An isoleucine juts from one helix of this target, an anti-sigma factor antagonist from Pseudonocardiaceae, and both helices of a 73-residue minibinder come to meet it. The site around it mixes leucines and other nonpolar side chains with polar and charged ones. Every structure and binding outcome described here comes from computation, and none has been measured.

Target sequence: MRDLDEEMSVHSQECGGAVVLHVSGEIDQLTVEPLHRELLSALARVRPPEPVVVDLTEVGFFGSAGLNELVTGHLQAELLGTRLSVVAGHREVLRPLAISGLDEQLDVHPTLQAALGA

Starting binder: PPRRELTREEFDRLVAELRAYVRRFFRAWRIVKASGSRALIAEKLAEMRESLAGIQRNADLLIDLYAEAGDND

Predicted starting complex, target first:
């Protein structure tokens, strides 16, 4: 039984050929492994060219371990003929993305609807 | 040591370094994808590895600092 919702949780949802990962909580070196695992699973299930979407709307802290997952996930999606899209609309995620410059390299959207319509 | 030791100039330089690593990583990846040259691919993969390590080091320093400061928001 996983009783770690305060720390982190990941829920996957298939939307047509796309796979959406709904992430909540805090992403750091101690909590990132479930995100890593779910991201690999999503990449295995996605139907290119539909995207894997990482929805970070409910994330309260997004550390360097999370940035590394997005970077590596981006490469893996491209190898599969699709893309990794990120949903982020709040300071706790947008700020690490902006500080790192990853907001210029990754496909970032303010809402899930925008990410799926892209 | 105090969390606010960095000068404005030091902070700006660390951010610039982090962003440079990110740009170098993605630029090298684009060259790898486009290249048929084994030598160039090997060179750019090494650049990507170095850049990823730089991203991780600088991101840990900057993001942890701002996450702690953000707790005061």
């Amino acid at each position: 039984m996983r009783d770690l919702d305060e720390e982190m949780s990941v829920h996957s949802q298939e939307c047509g050929g796309a796979v959406v990962l709904h992430v909540s909580g805090e992403i750091d070196q101690l909590t990132v492994e479930p995100l890593h695992r779910e991201l690999l699973s999503a990449l295995a299930r996605v139907r290119p060219p539909e995207p894997v979407v990482v929805d970070l709307t409910e994330v309260g802290f997004f550390g360097s371990a999370g940035l590394n997952e997005l970077v590596t996930g981006h490469l893996q999606a491209e190898l599969l003929g699709t893309r990794l899209s990120v949903v982020a609309g709040h300071r706790e995620v947008l700020r690490p993305l902006a500080i790192s410059g990853l907001d210029e390299q990754l496909d970032v959207h303010p809402t899930l609807q925008a990410a799926l319509g892209a | 040591p105090p969390r606010r030791e960095l000068t404005r100039e030091e902070f700006d330089r660390l951010v610039a370094e982090l962003r440079a690593y990110v740009r170098r990583f993605f630029r090298a990846w684009r060259i790898v994808k486009a290249s048929g040259s084994r030598a160039l691919i090997a060179e750019k993969l090494a650049e990507m590895r170095e850049s990823l390590a730089g991203i991780q080091r600088n991101a840990d320093l900057l993001i942890d600092l701002y996450a702690e400061a953000g707790d005061n928001d």

Each variant makes one edit to the running best and is compared with it. At the outset, the running best is the starting binder.

What does I55V do in the binder's second helix? Predicted affinity stays about the same. Ile55 only grazes the target's Asn68, and valine, one carbon smaller, does likewise. There seems to be little contact to lose, and the running best keeps its isoleucine.

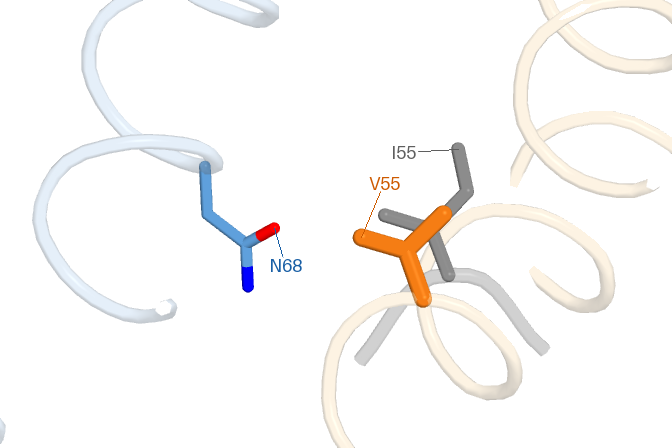
I55V beside the target's Asn68, with the old side chain in gray, the new one in orange and target residues in blue. The close-ups each come from a single predicted structure, whose polar contacts are dashed; the discussion ignores those that don't recur across predictions.

How does R19V fare in the first helix? This variant is predicted to bind more weakly. The binder's Arg19 hydrogen bonds to the backbone of the target's Ala98 and Ile99, a good use for a long side chain tipped with donors. Valine is short and has no such donors, which may explain the loss, although the variant cannot be placed reliably on the target.

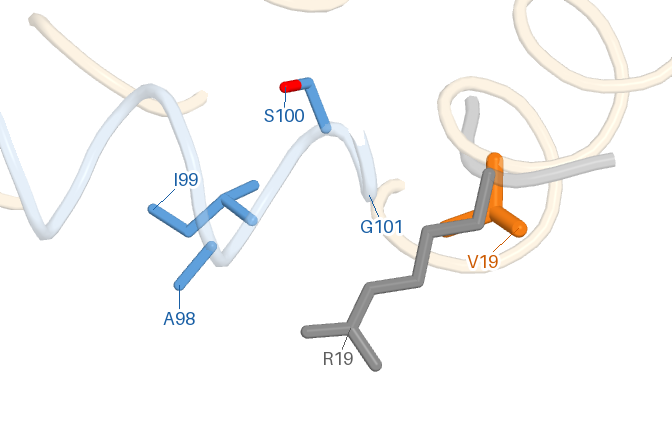
R19V with the target's Ala98, Ile99, Ser100 and Gly101.

What happens with F25M, further along the same helix? The edit is predicted to be harmless, but brings no gain and is not kept. Phe25 rests against the target's Val71 and Leu75, and methionine reaches both. This patch appears to accept a sizeable nonpolar side chain with or without a ring.

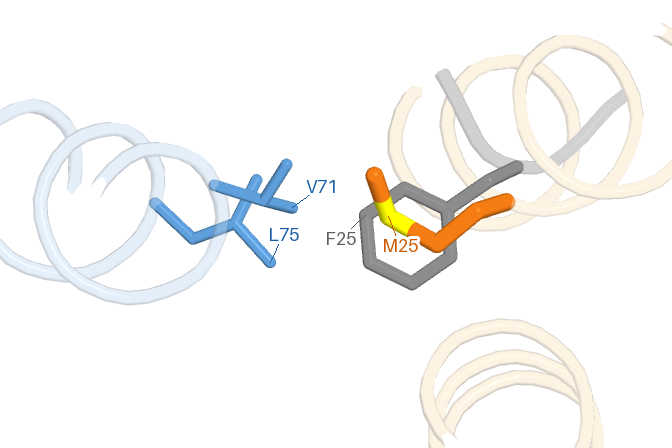
F25M next to Val71 and Leu75 of the target.

And what of methionine in place of arginine, in R19M? Predicted affinity decreases. Methionine offers much of arginine's length, but its side chain cannot donate hydrogen bonds to the target's backbone at Ala98 and Ile99. The modelled pose is again uncertain. Taken with the valine result, this suggests that the position needs arginine's polar tip as well as its reach.

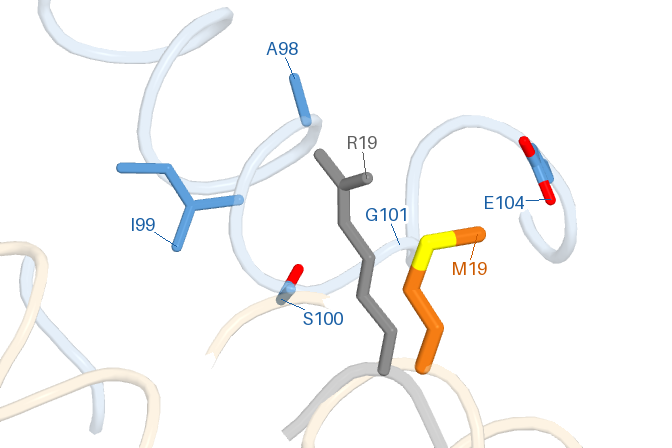
R19M with target residues Ala98 through Gly101, and Glu104.

Where does F26I, also in the first helix, leave the design? It is expected to hurt. The binder's Phe26 lies against the target's His74, Leu102 and Gln105, bridging two stretches of the site. Isoleucine is also nonpolar, but shorter and branched near the backbone, so it probably cannot span the same surface. No dependable pose emerges to confirm that.

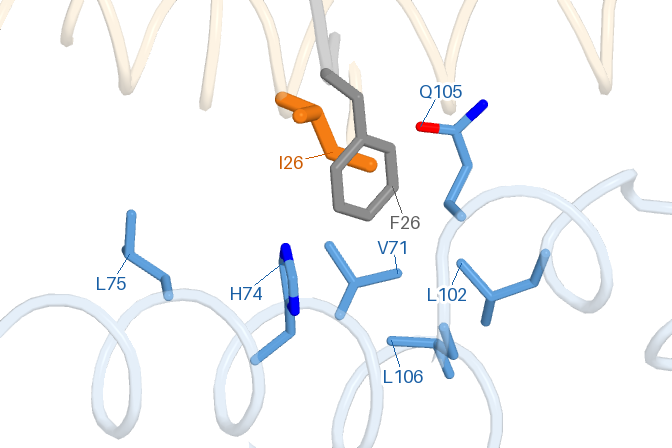
F26I among target residues including His74, Leu102 and Gln105.

What comes of trimming a first-helix side chain with V22A? Weaker binding is predicted. Val22 sits against the target's Leu102, and alanine removes both of its methyl branches. A gap in the nonpolar interface is a plausible cause, though the variant's position on the target is too uncertain to show one.

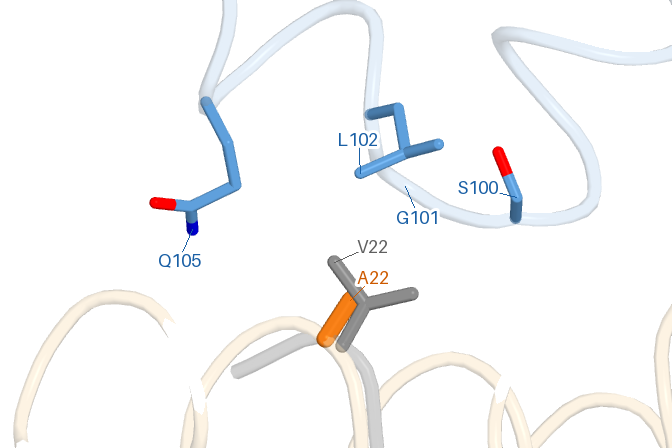
V22A facing the target's Ser100, Gly101, Leu102 and Gln105.

How does the binder respond to R30V? Predicted affinity is essentially unchanged. Neither arginine nor valine makes a lasting contact with the target from this first-helix position. The same substitution is predicted to be harmful at the binder's Arg19, so the worth of an arginine seems to depend on what it can reach.

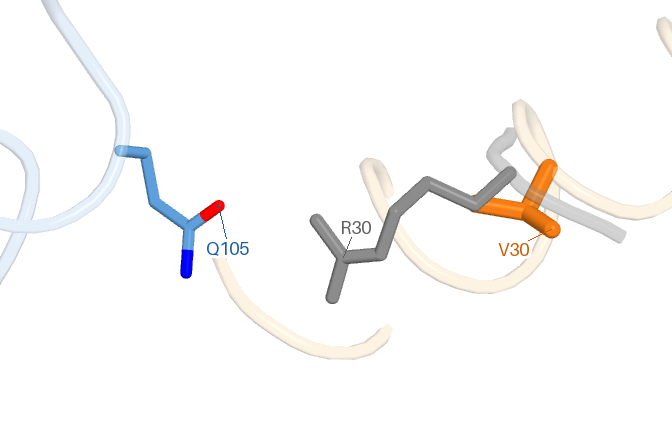
R30V with the target's Gln105.

What about D73Q, at the tip of the binder's tail? It is predicted to be neutral. Asp73 brushes the target's Arg91, while glutamine finds no steady partner. Elsewhere, the binder's Ile63 loses its contact with the target's Pro96. Neither difference appears to count for much, and the aspartate stays.

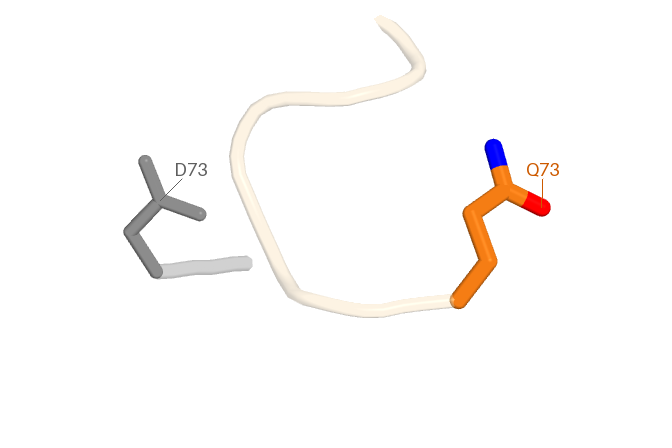
D73Q, with the old binder laid onto the new pose and no target residue near enough to draw.

What is the effect of L62F in the second helix? Predicted binding holds about level. The binder's Leu62 leans on the target's Ile99, whereas phenylalanine makes no consistent contact. The contacts do not explain why that loss goes unpunished. The starting binder remains the running best.

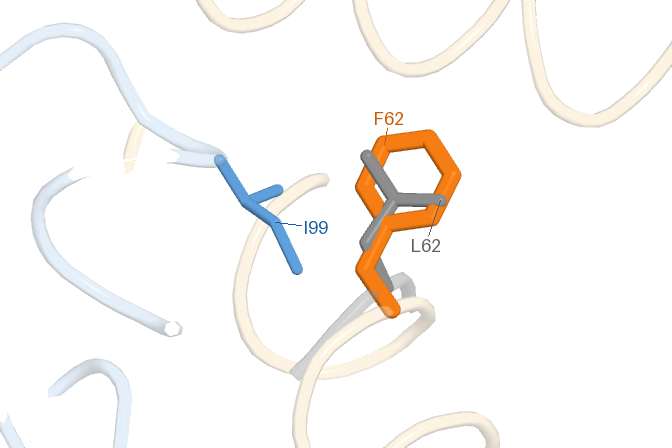
L62F alongside the target's Ile99.

What if the first helix's Val22 grows instead, with V22L? The edit is predicted to be harmful. Leucine is as nonpolar as the valine that meets the target's Leu102, but it extends further and may crowd that surface. The modelled complex is too uncertain to check. Since both a smaller and a larger side chain lower predicted affinity, this position probably calls for a close fit in size and shape.

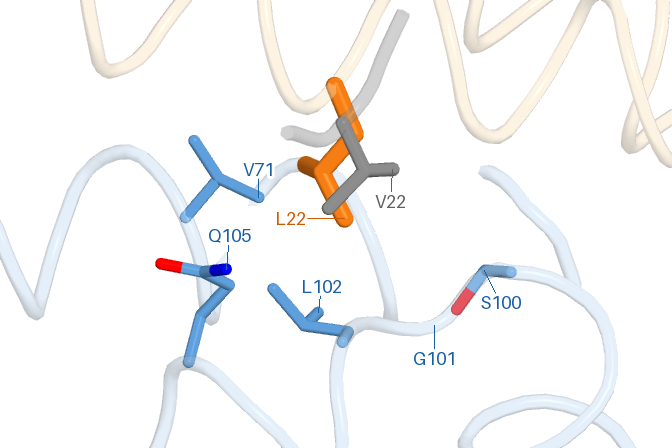
V22L with the target's Val71, Ser100, Gly101, Leu102 and Gln105.

What does A67P do in the loop after the second helix? Predicted affinity increases greatly, and this variant becomes the running best. The binder's Ala67 has no stable contact, but the backbone of Pro67 hydrogen bonds to the target's Arg95, as does that of the binder's Ala69. The binder's Asp64 also gains hydrogen bonds to the side chain and backbone of the target's Ser64, while the binder's Tyr66 leaves the target's Arg95 and Ile99.

Proline's ring restricts the shapes a backbone can take. A likely reading is that it holds the loop with its carbonyl oxygens turned toward the arginine, so that an edit at one position reorganizes contacts on either side.

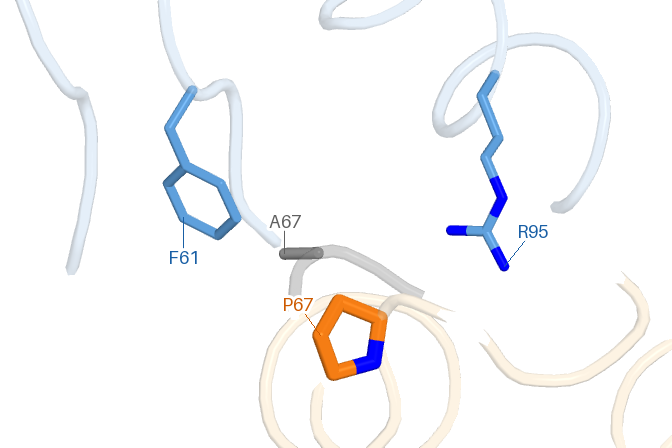
A67P with the target's Phe61 and Arg95.

With Pro67 in place, how does D64N fare in the second helix? It is expected to make little difference, and is not carried forward. Asparagine keeps the hydrogen bonds that the binder's Asp64 makes to the side chain and backbone of the target's Ser64, though it sits less snugly against that residue. The negative charge appears dispensable so long as a similarly shaped polar group makes those bonds.

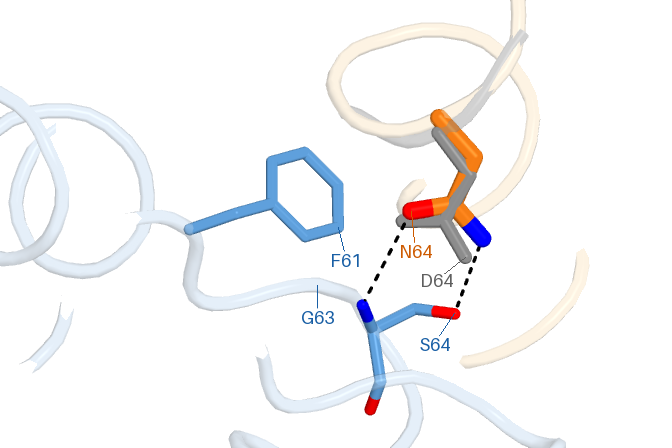
D64N near the target's Phe61, Gly63 and Ser64.

What follows from W29A in the first helix? This variant is predicted to bind more weakly. The binder's Trp29 covers the target's Leu75 and Leu79 and hydrogen bonds to its Glu78, whereas alanine touches only Leu75.

Contacts shift elsewhere too. The binder's Phe26, Met48 and Leu52 pick up the target's Val71, Leu75 and Asn68, respectively, but its Phe25 comes away from the target's Leu75 and its Asp64 loses the hydrogen bonds to Ser64. The new packing apparently cannot make up for these losses and for a ring that supplies both broad nonpolar surface and a donor.

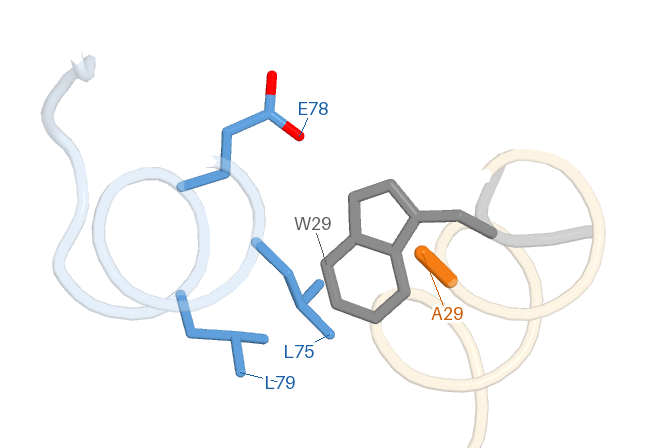
W29A opposite the target's Leu75, Glu78 and Leu79.

How does L52F play out in the second helix? The variant is predicted to bind more tightly, and Phe52 joins Pro67 in the running best. Before the edit, the binder's Leu52 only skims the target's Asn68, while phenylalanine settles against both Asn68 and Val71. The broader ring probably fills space that leucine leaves open. That seems to outweigh the contacts that the binder's Ala59 and Asp60 lose with the target's Ser64.

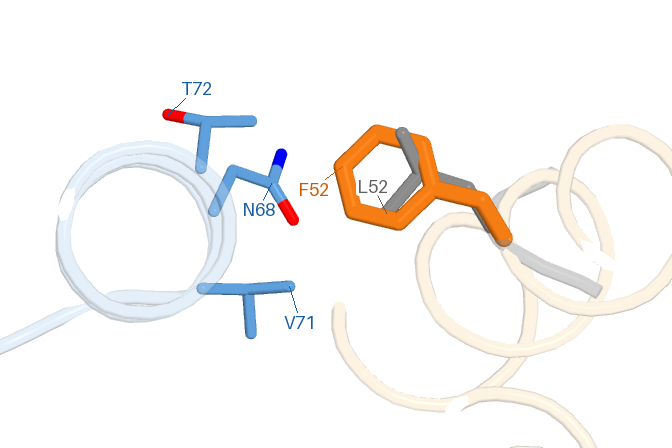
L52F with the target's Asn68, Val71 and Thr72.

And what does histidine do at the binder's position 64, in D64H? Predicted affinity decreases sharply. Histidine lies against the target's Phe61 and gives up aspartate's hydrogen bonds to the target's Ser64. Nearby, the binder's Ile63 parts from the target's Gly63, its Ala69 loses the backbone bond to Arg95, and its Asp71 loses a salt bridge with Arg91.

Further away, the binder's Phe26, Phe52 and Gln56 gain contacts with the target's Val71, Thr72 and Asn68, respectively, but these do not compensate. Since neutral asparagine is tolerated here, lost charge alone is an unlikely cause. More plausibly, the bulky ring cannot make the same hydrogen bonds and disturbs the loop that follows.

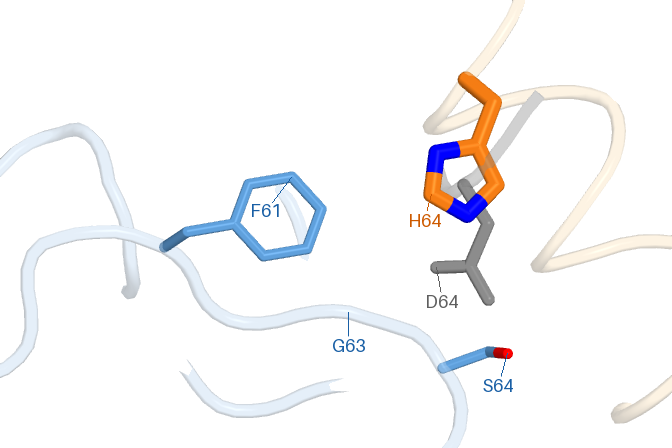
D64H beside the target's Phe61, Gly63 and Ser64.

What happens when R23K swaps one positive side chain for another? Predicted affinity hardly moves, and the arginine stays. From the binder's first helix, either residue makes only glancing contact with the target's Gln105, so arginine's particular shape seems to matter little here.

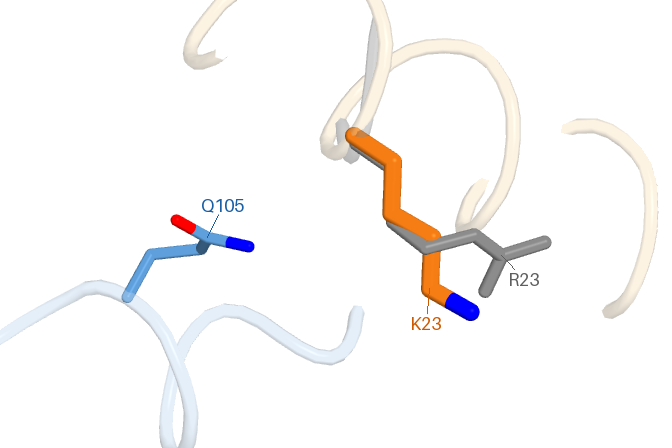
R23K next to the target's Gln105.

What does I55M bring to the second helix? It is predicted to be harmless, with no clear benefit, and is not kept. In the running best, Ile55 has no regular partner on the target, whereas methionine reaches the target's Val71. The binder's Phe26 also meets Val71, and its Asp60 regains a hydrogen bond to the target's Ser64. Why these additions leave the prediction level is not evident from the contacts.

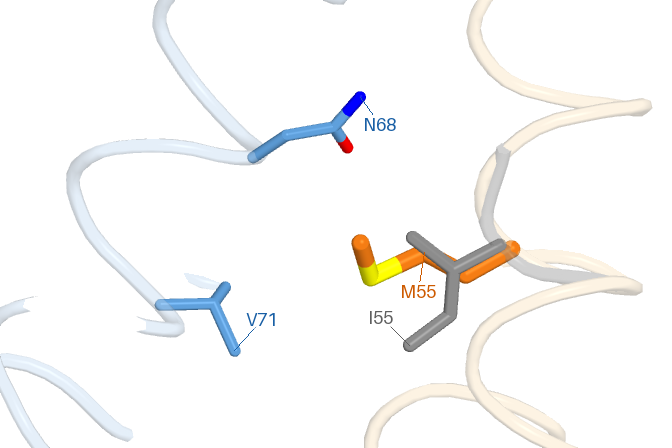
I55M with the target's Asn68 and Val71.

The best design overall carries L52F/A67P. It is predicted to bind far more tightly than the starting binder, and its interface is modelled with confidence.

Final binder: PPRRELTREEFDRLVAELRAYVRRFFRAWRIVKASGSRALIAEKLAEMRESFAGIQRNADLLIDLYPEAGDND

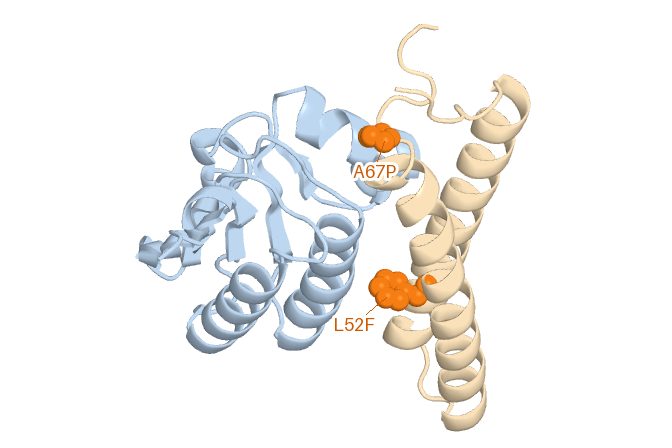
The whole final complex, with the target in pale blue, the binder in pale orange and the side chains changed by L52F/A67P as orange spheres.

What, then, does this target want from a binder? Along the first helix, the predictions favor an arginine at 19 to hydrogen bond with the target's backbone at Ala98 and Ile99, a valine-sized side chain at 22 against Leu102, and large aromatic rings at 26 and 29 over the target's His74, Leu102, Leu75 and Leu79. Binder position 25 accepts either phenylalanine or methionine.

In the second helix and the loop beyond it, they favor phenylalanine at 52 against the target's Asn68 and Val71, and a compact hydrogen-bonding residue, aspartate or asparagine, at 64 beside the target's Ser64. The largest predicted gain comes from proline at 67, where the loop's backbone engages the target's Arg95. The final model also has salt bridges from the binder's Lys33 to the target's Glu78 and from its Asp71 to Arg91 and Arg95, though no variant edits either position.

The predictions argue against a nonpolar residue at binder position 19, shrinking or enlarging 22, trading the rings at 26 and 29 for smaller side chains, and above all histidine at 64. Positions 23, 30, 55, 62 and 73 tolerate the edits tried, with no predicted reward for making them.